Side-chain swaps in a nanobody against a minor tail protein

The starting design is a nanobody, a single antibody domain, modelled with all three of its binding loops against a minor tail protein.

The target, possibly one domain of the full protein: MTTVTATVHDISGRPDDSHWTFSSDLREQDGVIITPRVVRVKPFNGELALTLPPGPVRVTHRQDRWLIDVPEEDSDLWDLIEAATD

The starting nanobody: EVQLVESGGGLVQPGGSLRLSCAASGFTFSHNRMSWVRQAPGKGLEWIGRISSFGRTKYNPSLKSLVTISRDNSKNTLYLQMNSLRAEDTATYYCARILHMGHDNLDIWGQGTTVTVSS

Predicted structure:
Amino acid sequence: MTTVTATVHDISGRPDDSHWTFSSDLREQDGVIITPRVVRVKPFNGELALTLPPGPVRVTHRQDRWLIDVPEEDSDLWDLIEAATD
Amino acid sequence: EVQLVESGGGLVQPGGSLRLSCAASGFTFSHNRMSWVRQAPGKGLEWIGRISSFGRTKYNPSLKSLVTISRDNSKNTLYLQMNSLRAEDTATYYCARILHMGHDNLDIWGQGTTVTVSS
């Protein structure tokens, strides 16, 4: 499990506590079935933190959608999103 | 109250080295991605590089060999190490907080510290 964090603000610079959705699909990896998971998270005063399994995770926030690759090391979510959008 | 304060600027001879500091307060420094930007007299802003919350760096390709960005989250401090300084590196240097992603999406700025490279 990897700890993923972010600071989230709206365009005016205020904390944005609107919901984020993190989901992983059913997949097989090294003979192990990874079951589907959906987590909805609300930041606290603009601070988002959660744990995610390593591997592909779909991220949704407001109208934005990304497919990120969660590494084993603890990470900044914006780094993972930036890497996914290249 | 959110604040960034740069320090460490001054006069340095060509070929010299200098380390700038940026003290952060009023926000969770360790959860924020940070950038360094400079402005030479009479010129526009030039992005130097950024550092993520966990210390991963990305640099302006034209400056990559001359600068190193680091951070100490326990001291709420961002650093810029500059080496082999030249007259063209004379500028005001700013630290800034990145709003989410994109090295130029900067929402909080310091006042800047001036570096002069002259013999």

All structures and binding changes here are computed predictions, unconfirmed by measurement. Numbering runs sequentially along each chain, without an antibody scheme.

In the nanobody's first loop, CDR1, His31 and Asn32 hydrogen bond to target Thr7, and His31 also to target Glu47. Nanobody Arg33, together with Arg50, Ser52, Ser53, Phe54 and Arg56 of CDR2, faces the target's acidic stretch from Glu73 to Glu82. In CDR3, Leu99 and His100 meet target His9, while Met101 lies against a target helix. Each round alters the template, meaning the best nanobody so far.

Problem: What is the call on arginine 33 to lysine: keep, cut or indifferent?

Solution: Cut; predicted binding worsens greatly. Arg33 rests against target Asp76 and Trp78 and forms salt bridges with Asp79 and Glu82, whereas the lysine variant has no reliable placement. Lysine keeps the charge, so the site probably needs arginine's broad, flat tip, which can engage two acids at once.

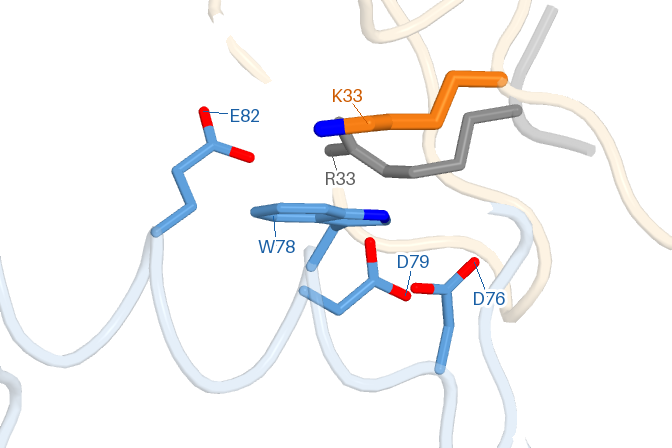
Arginine 33 (gray) to lysine (orange), with target Asp76, Trp78, Asp79 and Glu82 in blue. Here and below, any dashes link polar atoms that lie close in one sampled model; some don't hold up in repeat predictions, and the text doesn't count them.

Problem: What does arginine 97 to serine do to affinity?

Solution: It sharply lowers predicted affinity. Arg97, at the base of CDR3, only grazes target His9, yet the variant cannot be placed with confidence. So light a contact does not explain the loss.

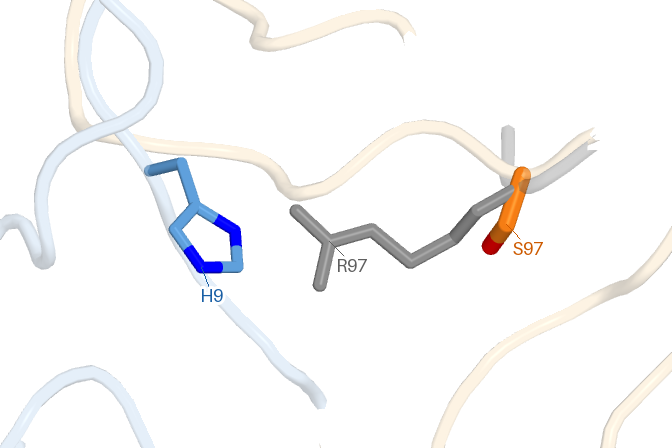
Arginine 97 to serine, laid onto the template's pose beside target His9.

Problem: A basic question, but how does affinity respond to asparagine 32 to proline, serine 53 to arginine and leucine 99 to histidine together?

Solution: Predicted affinity falls. The swaps disturb all three loops, where Asn32 bonds to target Thr7, Ser53 bonds to target Asp76 and Leu99 touches target His9. No dependable complex emerges, and the blame cannot be divided.

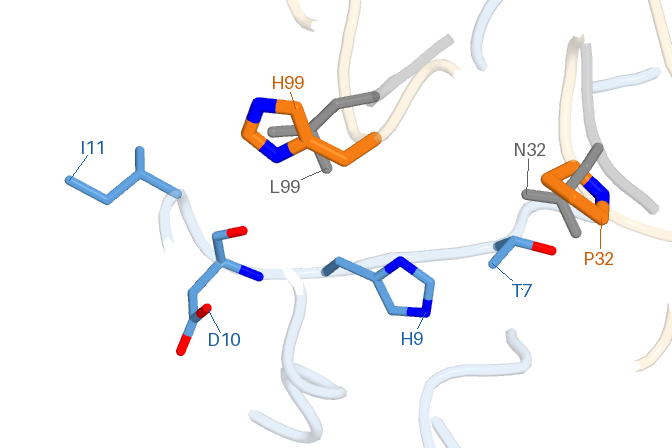
Leucine 99 to histidine and asparagine 32 to proline, with target Thr7, His9, Asp10 and Ile11.

Problem: Is it true that phenylalanine 54 to tyrosine leaves binding unaffected?

Solution: Yes, predicted binding is essentially the same. Either ring lies along target Asp74, Ser75 and Asp76, and the added hydroxyl finds no hydrogen bond. Nanobody His100 loses touch with target Val8 at little apparent cost. The template keeps phenylalanine.

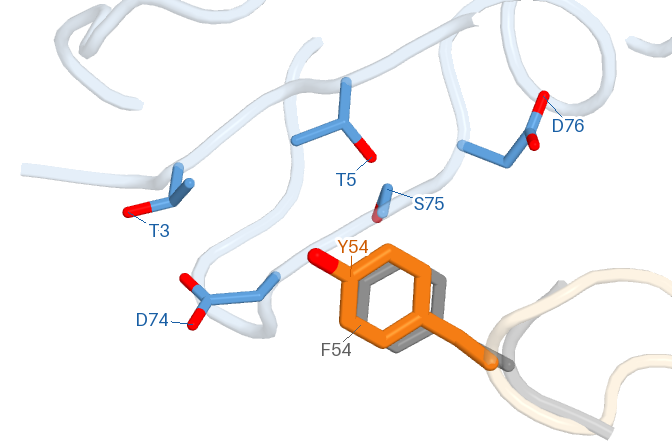
Phenylalanine 54 to tyrosine, with target Thr3, Thr5, Asp74, Ser75 and Asp76.

Problem: Does histidine 100 to serine leave binding unchanged?

Solution: No, computed binding drops steeply. His100 fits among target Val8, His9 and Trp78 and hydrogen bonds to the His9 backbone. The variant has no convincing pose, perhaps because serine is too short to span that space.

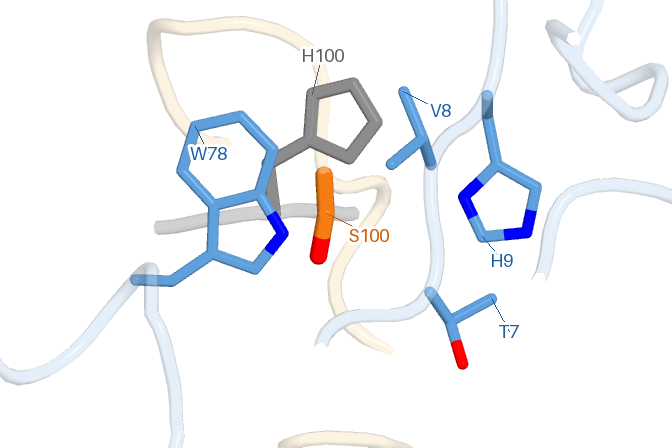
Histidine 100 to serine, with target Thr7, Val8, His9 and Trp78.

Problem: With methionine 101 to asparagine, would the nanobody hold on more firmly?

Solution: No, it is predicted to hold far less firmly. Met101 covers Trp78, Ile81 and Glu82 on the target helix, and with asparagine the placement becomes uncertain. A short polar amide is probably a poor partner for the greasy tryptophan and isoleucine.

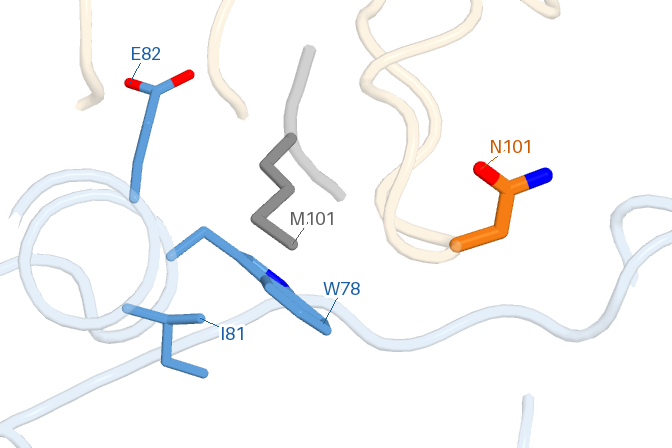
Methionine 101 to asparagine, laid onto the template's pose by target Trp78, Ile81 and Glu82.

Problem: Keep, cut or indifferent on arginine 97 to glycine?

Solution: Cut; modelled binding is much worse. As with serine, only a faint contact with target His9 is at stake, yet no trustworthy pose remains. Arg97 may support the shape of CDR3, though the contacts cannot show this.

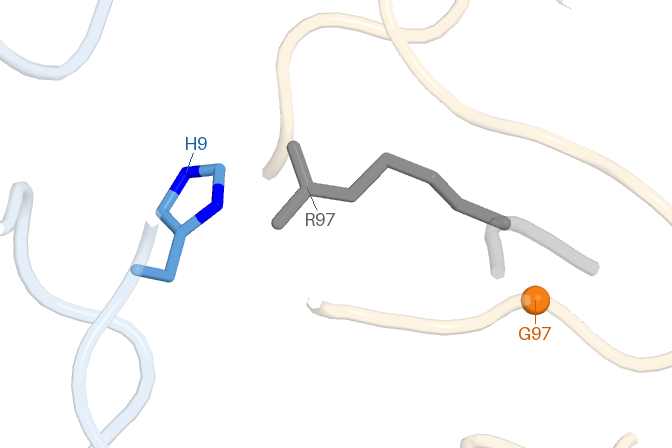
Arginine 97 to glycine, beside target His9.

Problem: What does arginine 33 to histidine do to affinity?

Solution: It lowers expected affinity greatly. The variant finds no secure position, and histidine, shorter and mostly neutral, seems unable to replace the salt bridges to target Asp79 and Glu82. Taken with lysine, this suggests a need for arginine itself.

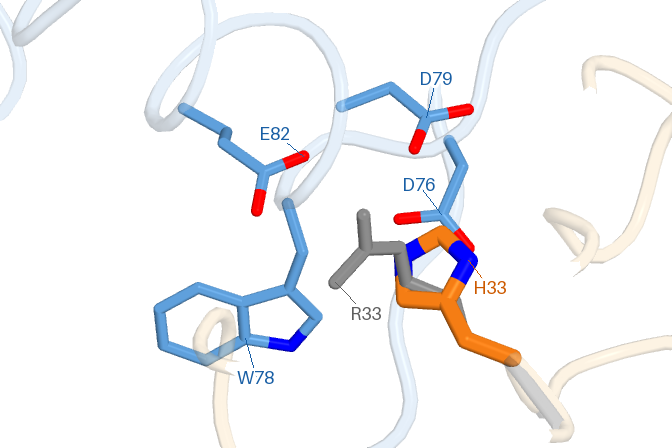
Arginine 33 to histidine, laid onto the template's pose by target Asp76, Trp78, Asp79 and Glu82.

Problem: Excuse the simple question, but what do histidine 31 to phenylalanine, histidine 100 to aspartate and methionine 101 to phenylalanine do to affinity?

Solution: They raise predicted affinity greatly, and this variant becomes the template. Phe31 trades histidine's hydrogen bonds for packing across target strand residues Thr5, Thr7, Glu47 and Ala49. Asp100 retains the contacts of His100 and adds a hydrogen bond to the target's His9 side chain, a natural partner for a carboxylate. Phe101 covers the same helix patch as methionine, now with a rigid ring.

Elsewhere, nanobody Thr28 gains a hydrogen bond to target Glu47 and nanobody Phe54 reaches target Thr5, while Asn32 loses its packing against target Thr7. The three swaps arrive together, so this round credits none alone.

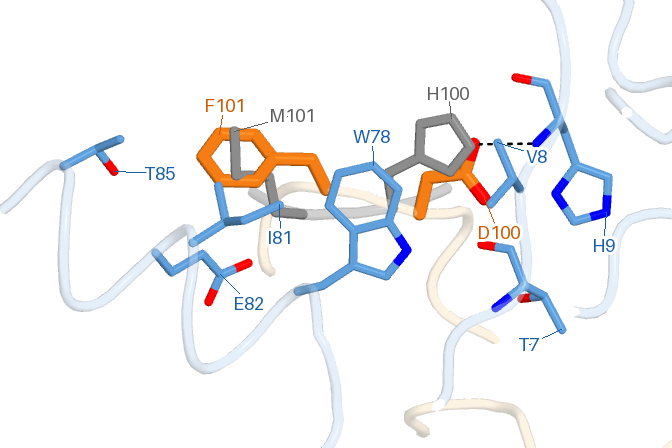
Histidine 100 to aspartate and methionine 101 to phenylalanine, with target Val8, His9, Trp78, Ile81 and Glu82.

Problem: Is it true that leucine 99 to glycine makes no difference to binding?

Solution: No, predicted binding drops. Leucine leans on target His9, while glycine keeps no lasting contact. Nanobody Arg50 and Ser52 also lose their links to target Asp79, suggesting that the effect spreads beyond CDR3.

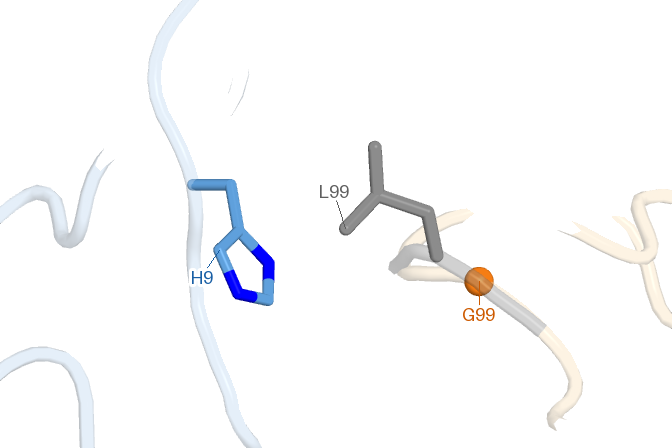
Leucine 99 to glycine, beside target His9.

Problem: Do phenylalanine 54 to aspartate, arginine 56 to lysine and aspartate 100 to glutamine leave binding unchanged?

Solution: No, computed binding falls a long way, with no credible pose. Asp54 would put negative charge near target Asp74, Lys56 alters the salt-bridge partner of target Glu73, and Gln100 changes the group bonded to target His9. Any of these could contribute.

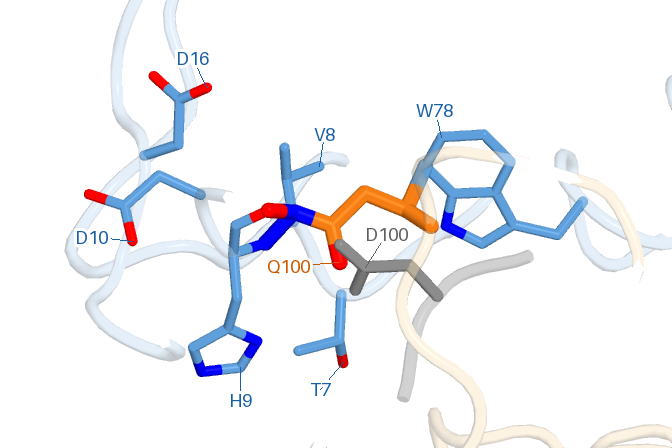
Aspartate 100 to glutamine, with target Thr7, Val8, His9 and Trp78.

Problem: Would leucine 99 to arginine give a firmer hold?

Solution: Yes, the predicted hold is firmer, and Arg99 joins the template. Both side chains lie against target His9, so the contacts leave the gain unexplained. Arginine may preserve the packing while adding a charge that suits this acidic target.

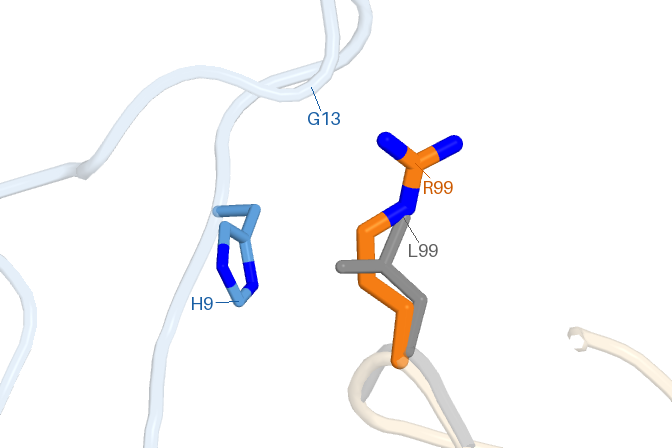
Leucine 99 to arginine, with target His9 and Gly13.

Problem: What is the call on phenylalanine 31 to glutamine: keep, cut or indifferent?

Solution: Cut; predicted binding worsens sharply. Packing across target Thr5, Thr7, Glu47 and Ala49 gives way to a backbone hydrogen bond with Thr7. Nanobody Arg33 also loses a salt bridge to target Asp76, and nanobody Phe54 and Asp100 lose touch with target Thr5 and Val8, respectively. This lone swap suggests that the ring helps seat the wider interface.

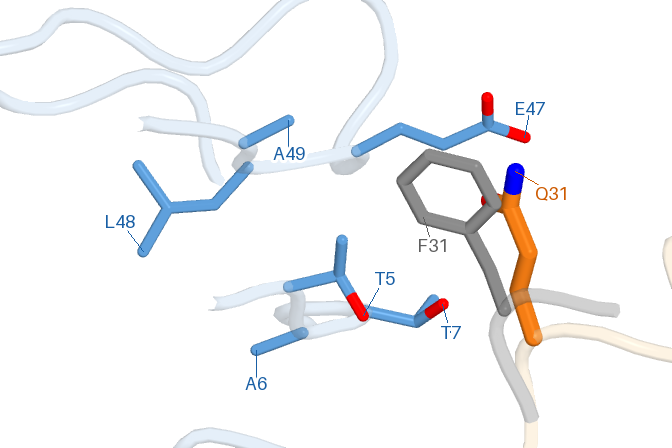
Phenylalanine 31 to glutamine, with target Thr5, Thr7, Glu47 and Ala49.

Problem: What do asparagine 32 to tyrosine, phenylalanine 54 to tyrosine and arginine 99 to tyrosine do to affinity?

Solution: They lower modelled affinity greatly, despite new contacts. Tyr32 exchanges a hydrogen bond for packing on target Thr7 and His9, Tyr54 adds target Asp76, and Tyr99 adds target Gly13 and a backbone hydrogen bond with His9. However, nanobody Arg33 stops resting on target Asp76 and Trp78, and Asp100 leaves target Val8. Those losses or the missing charge at 99 may be responsible. Tyr54 is neutral on the starting design, but no swap is isolated here.

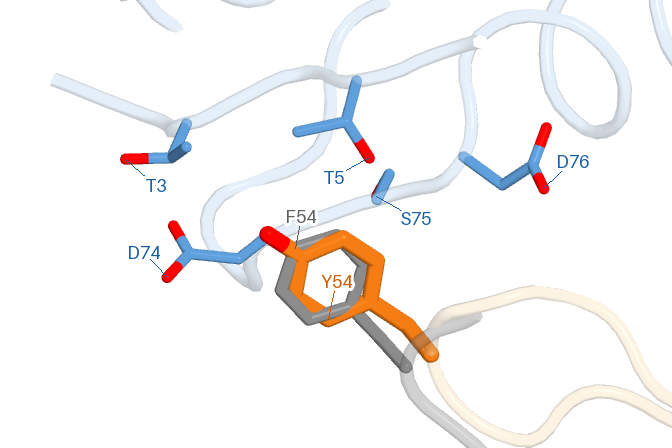
Phenylalanine 54 to tyrosine, with target Thr5, Asp74, Ser75 and Asp76.

Problem: Another basic question: how do serine 53 to threonine, phenylalanine 54 to tyrosine and arginine 99 to glycine affect affinity?

Solution: They reduce expected affinity greatly and leave the pose uncertain. Threonine's extra methyl could crowd the hydrogen bond to target Asp76, next to the enlarged ring at 54, and glycine removes the side chain touching target His9. This round cannot separate their effects.

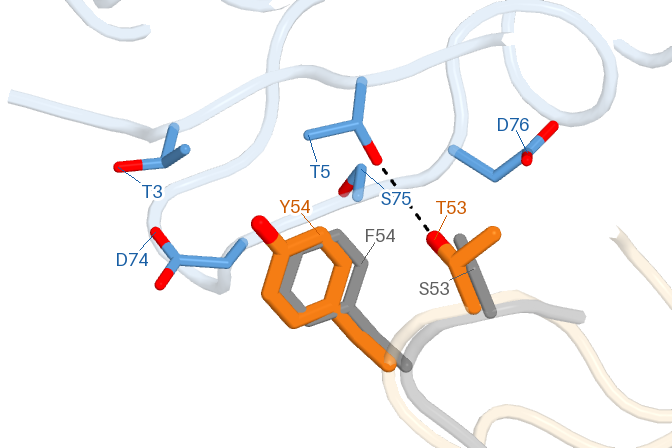
Phenylalanine 54 to tyrosine and serine 53 to threonine, with target Thr5, Asp74, Ser75 and Asp76.

Problem: Is it true that asparagine 32 to tryptophan leaves binding unaffected?

Solution: No, predicted binding rises, and Trp32 enters the template. The hydrogen bond to target Thr7 is replaced by a broad ring lying over Thr7 and His9. Nanobody Asp100 gains backbone-mediated hydrogen bonds with target Thr7 and Val8, although nanobody Gly102 loses one to target Glu82. A closer fit along this part of the target plausibly outweighs the lost bonds.

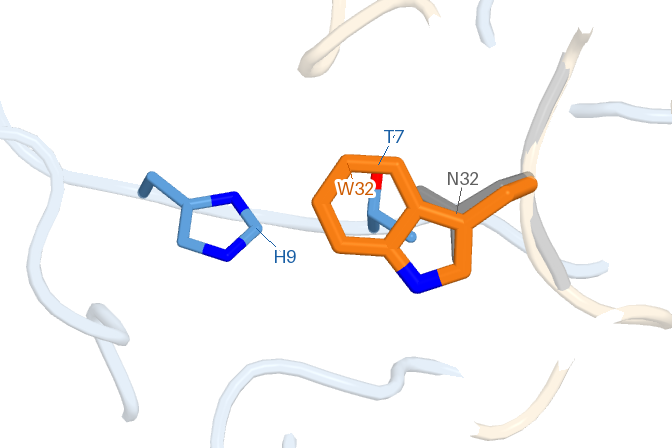
Asparagine 32 to tryptophan, with target Thr7 and His9.

Problem: Does arginine 99 to glycine, on its own, leave binding unchanged?

Solution: No, computed binding goes far down. Arg99 now lies against target His9 and Gly13, and glycine holds neither. Asp100 loses its newly gained bonds, and Phe101 slips from target Glu82. As in the swap from leucine, a flexible glycine here seems to loosen other contacts too.

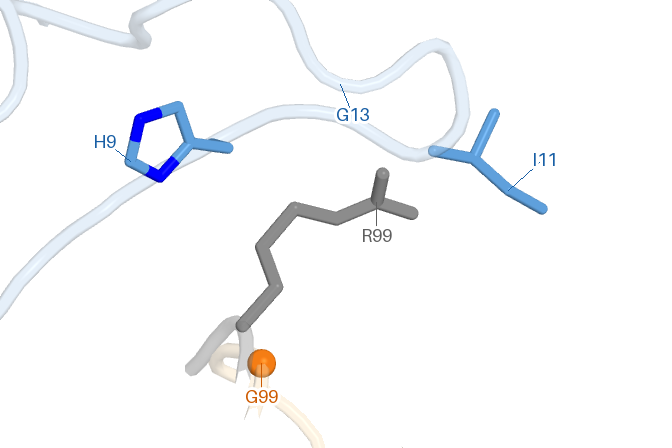
Arginine 99 to glycine, with target His9, Ile11 and Gly13.

The best design of the series carries Phe31, Trp32, Arg99, Asp100 and Phe101. It is predicted to bind far better than the start, with a confidently modelled interface.

Its sequence: EVQLVESGGGLVQPGGSLRLSCAASGFTFSFWRMSWVRQAPGKGLEWIGRISSFGRTKYNPSLKSLVTISRDNSKNTLYLQMNSLRAEDTATYYCARIRDFGHDNLDIWGQGTTVTVSS

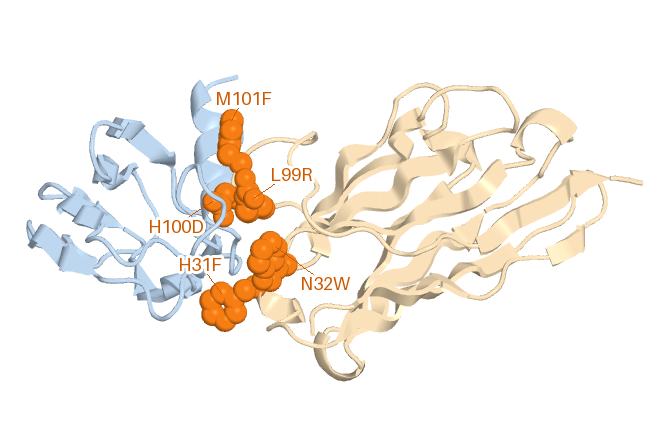
The final complex, with the target pale blue, the nanobody pale orange and side chains that differ from the start as orange spheres.

Against this target, the predictions favor aromatic packing beside a positively charged patch. The target's strands and neighboring His9 suit phenylalanine at nanobody position 31 and tryptophan at 32. Its helix at Trp78 and Ile81 suits a hydrophobic residue at 101, either phenylalanine or methionine. Position 100 does well with a side chain that both packs and hydrogen bonds at target His9, as aspartate does, and 99 does best with arginine among the residues tried. Target Glu73, Asp79 and Glu82 pair with the nanobody's Arg33, Arg50, Arg56 and Lys58, while 54 accepts phenylalanine or, at least in the starting design, tyrosine.

The predictions disfavor replacing Arg33, even with lysine, and shrinking Arg97, however little it touches the target. They also argue against glutamine at 31, glycine at 99, serine at 100 and asparagine at 101.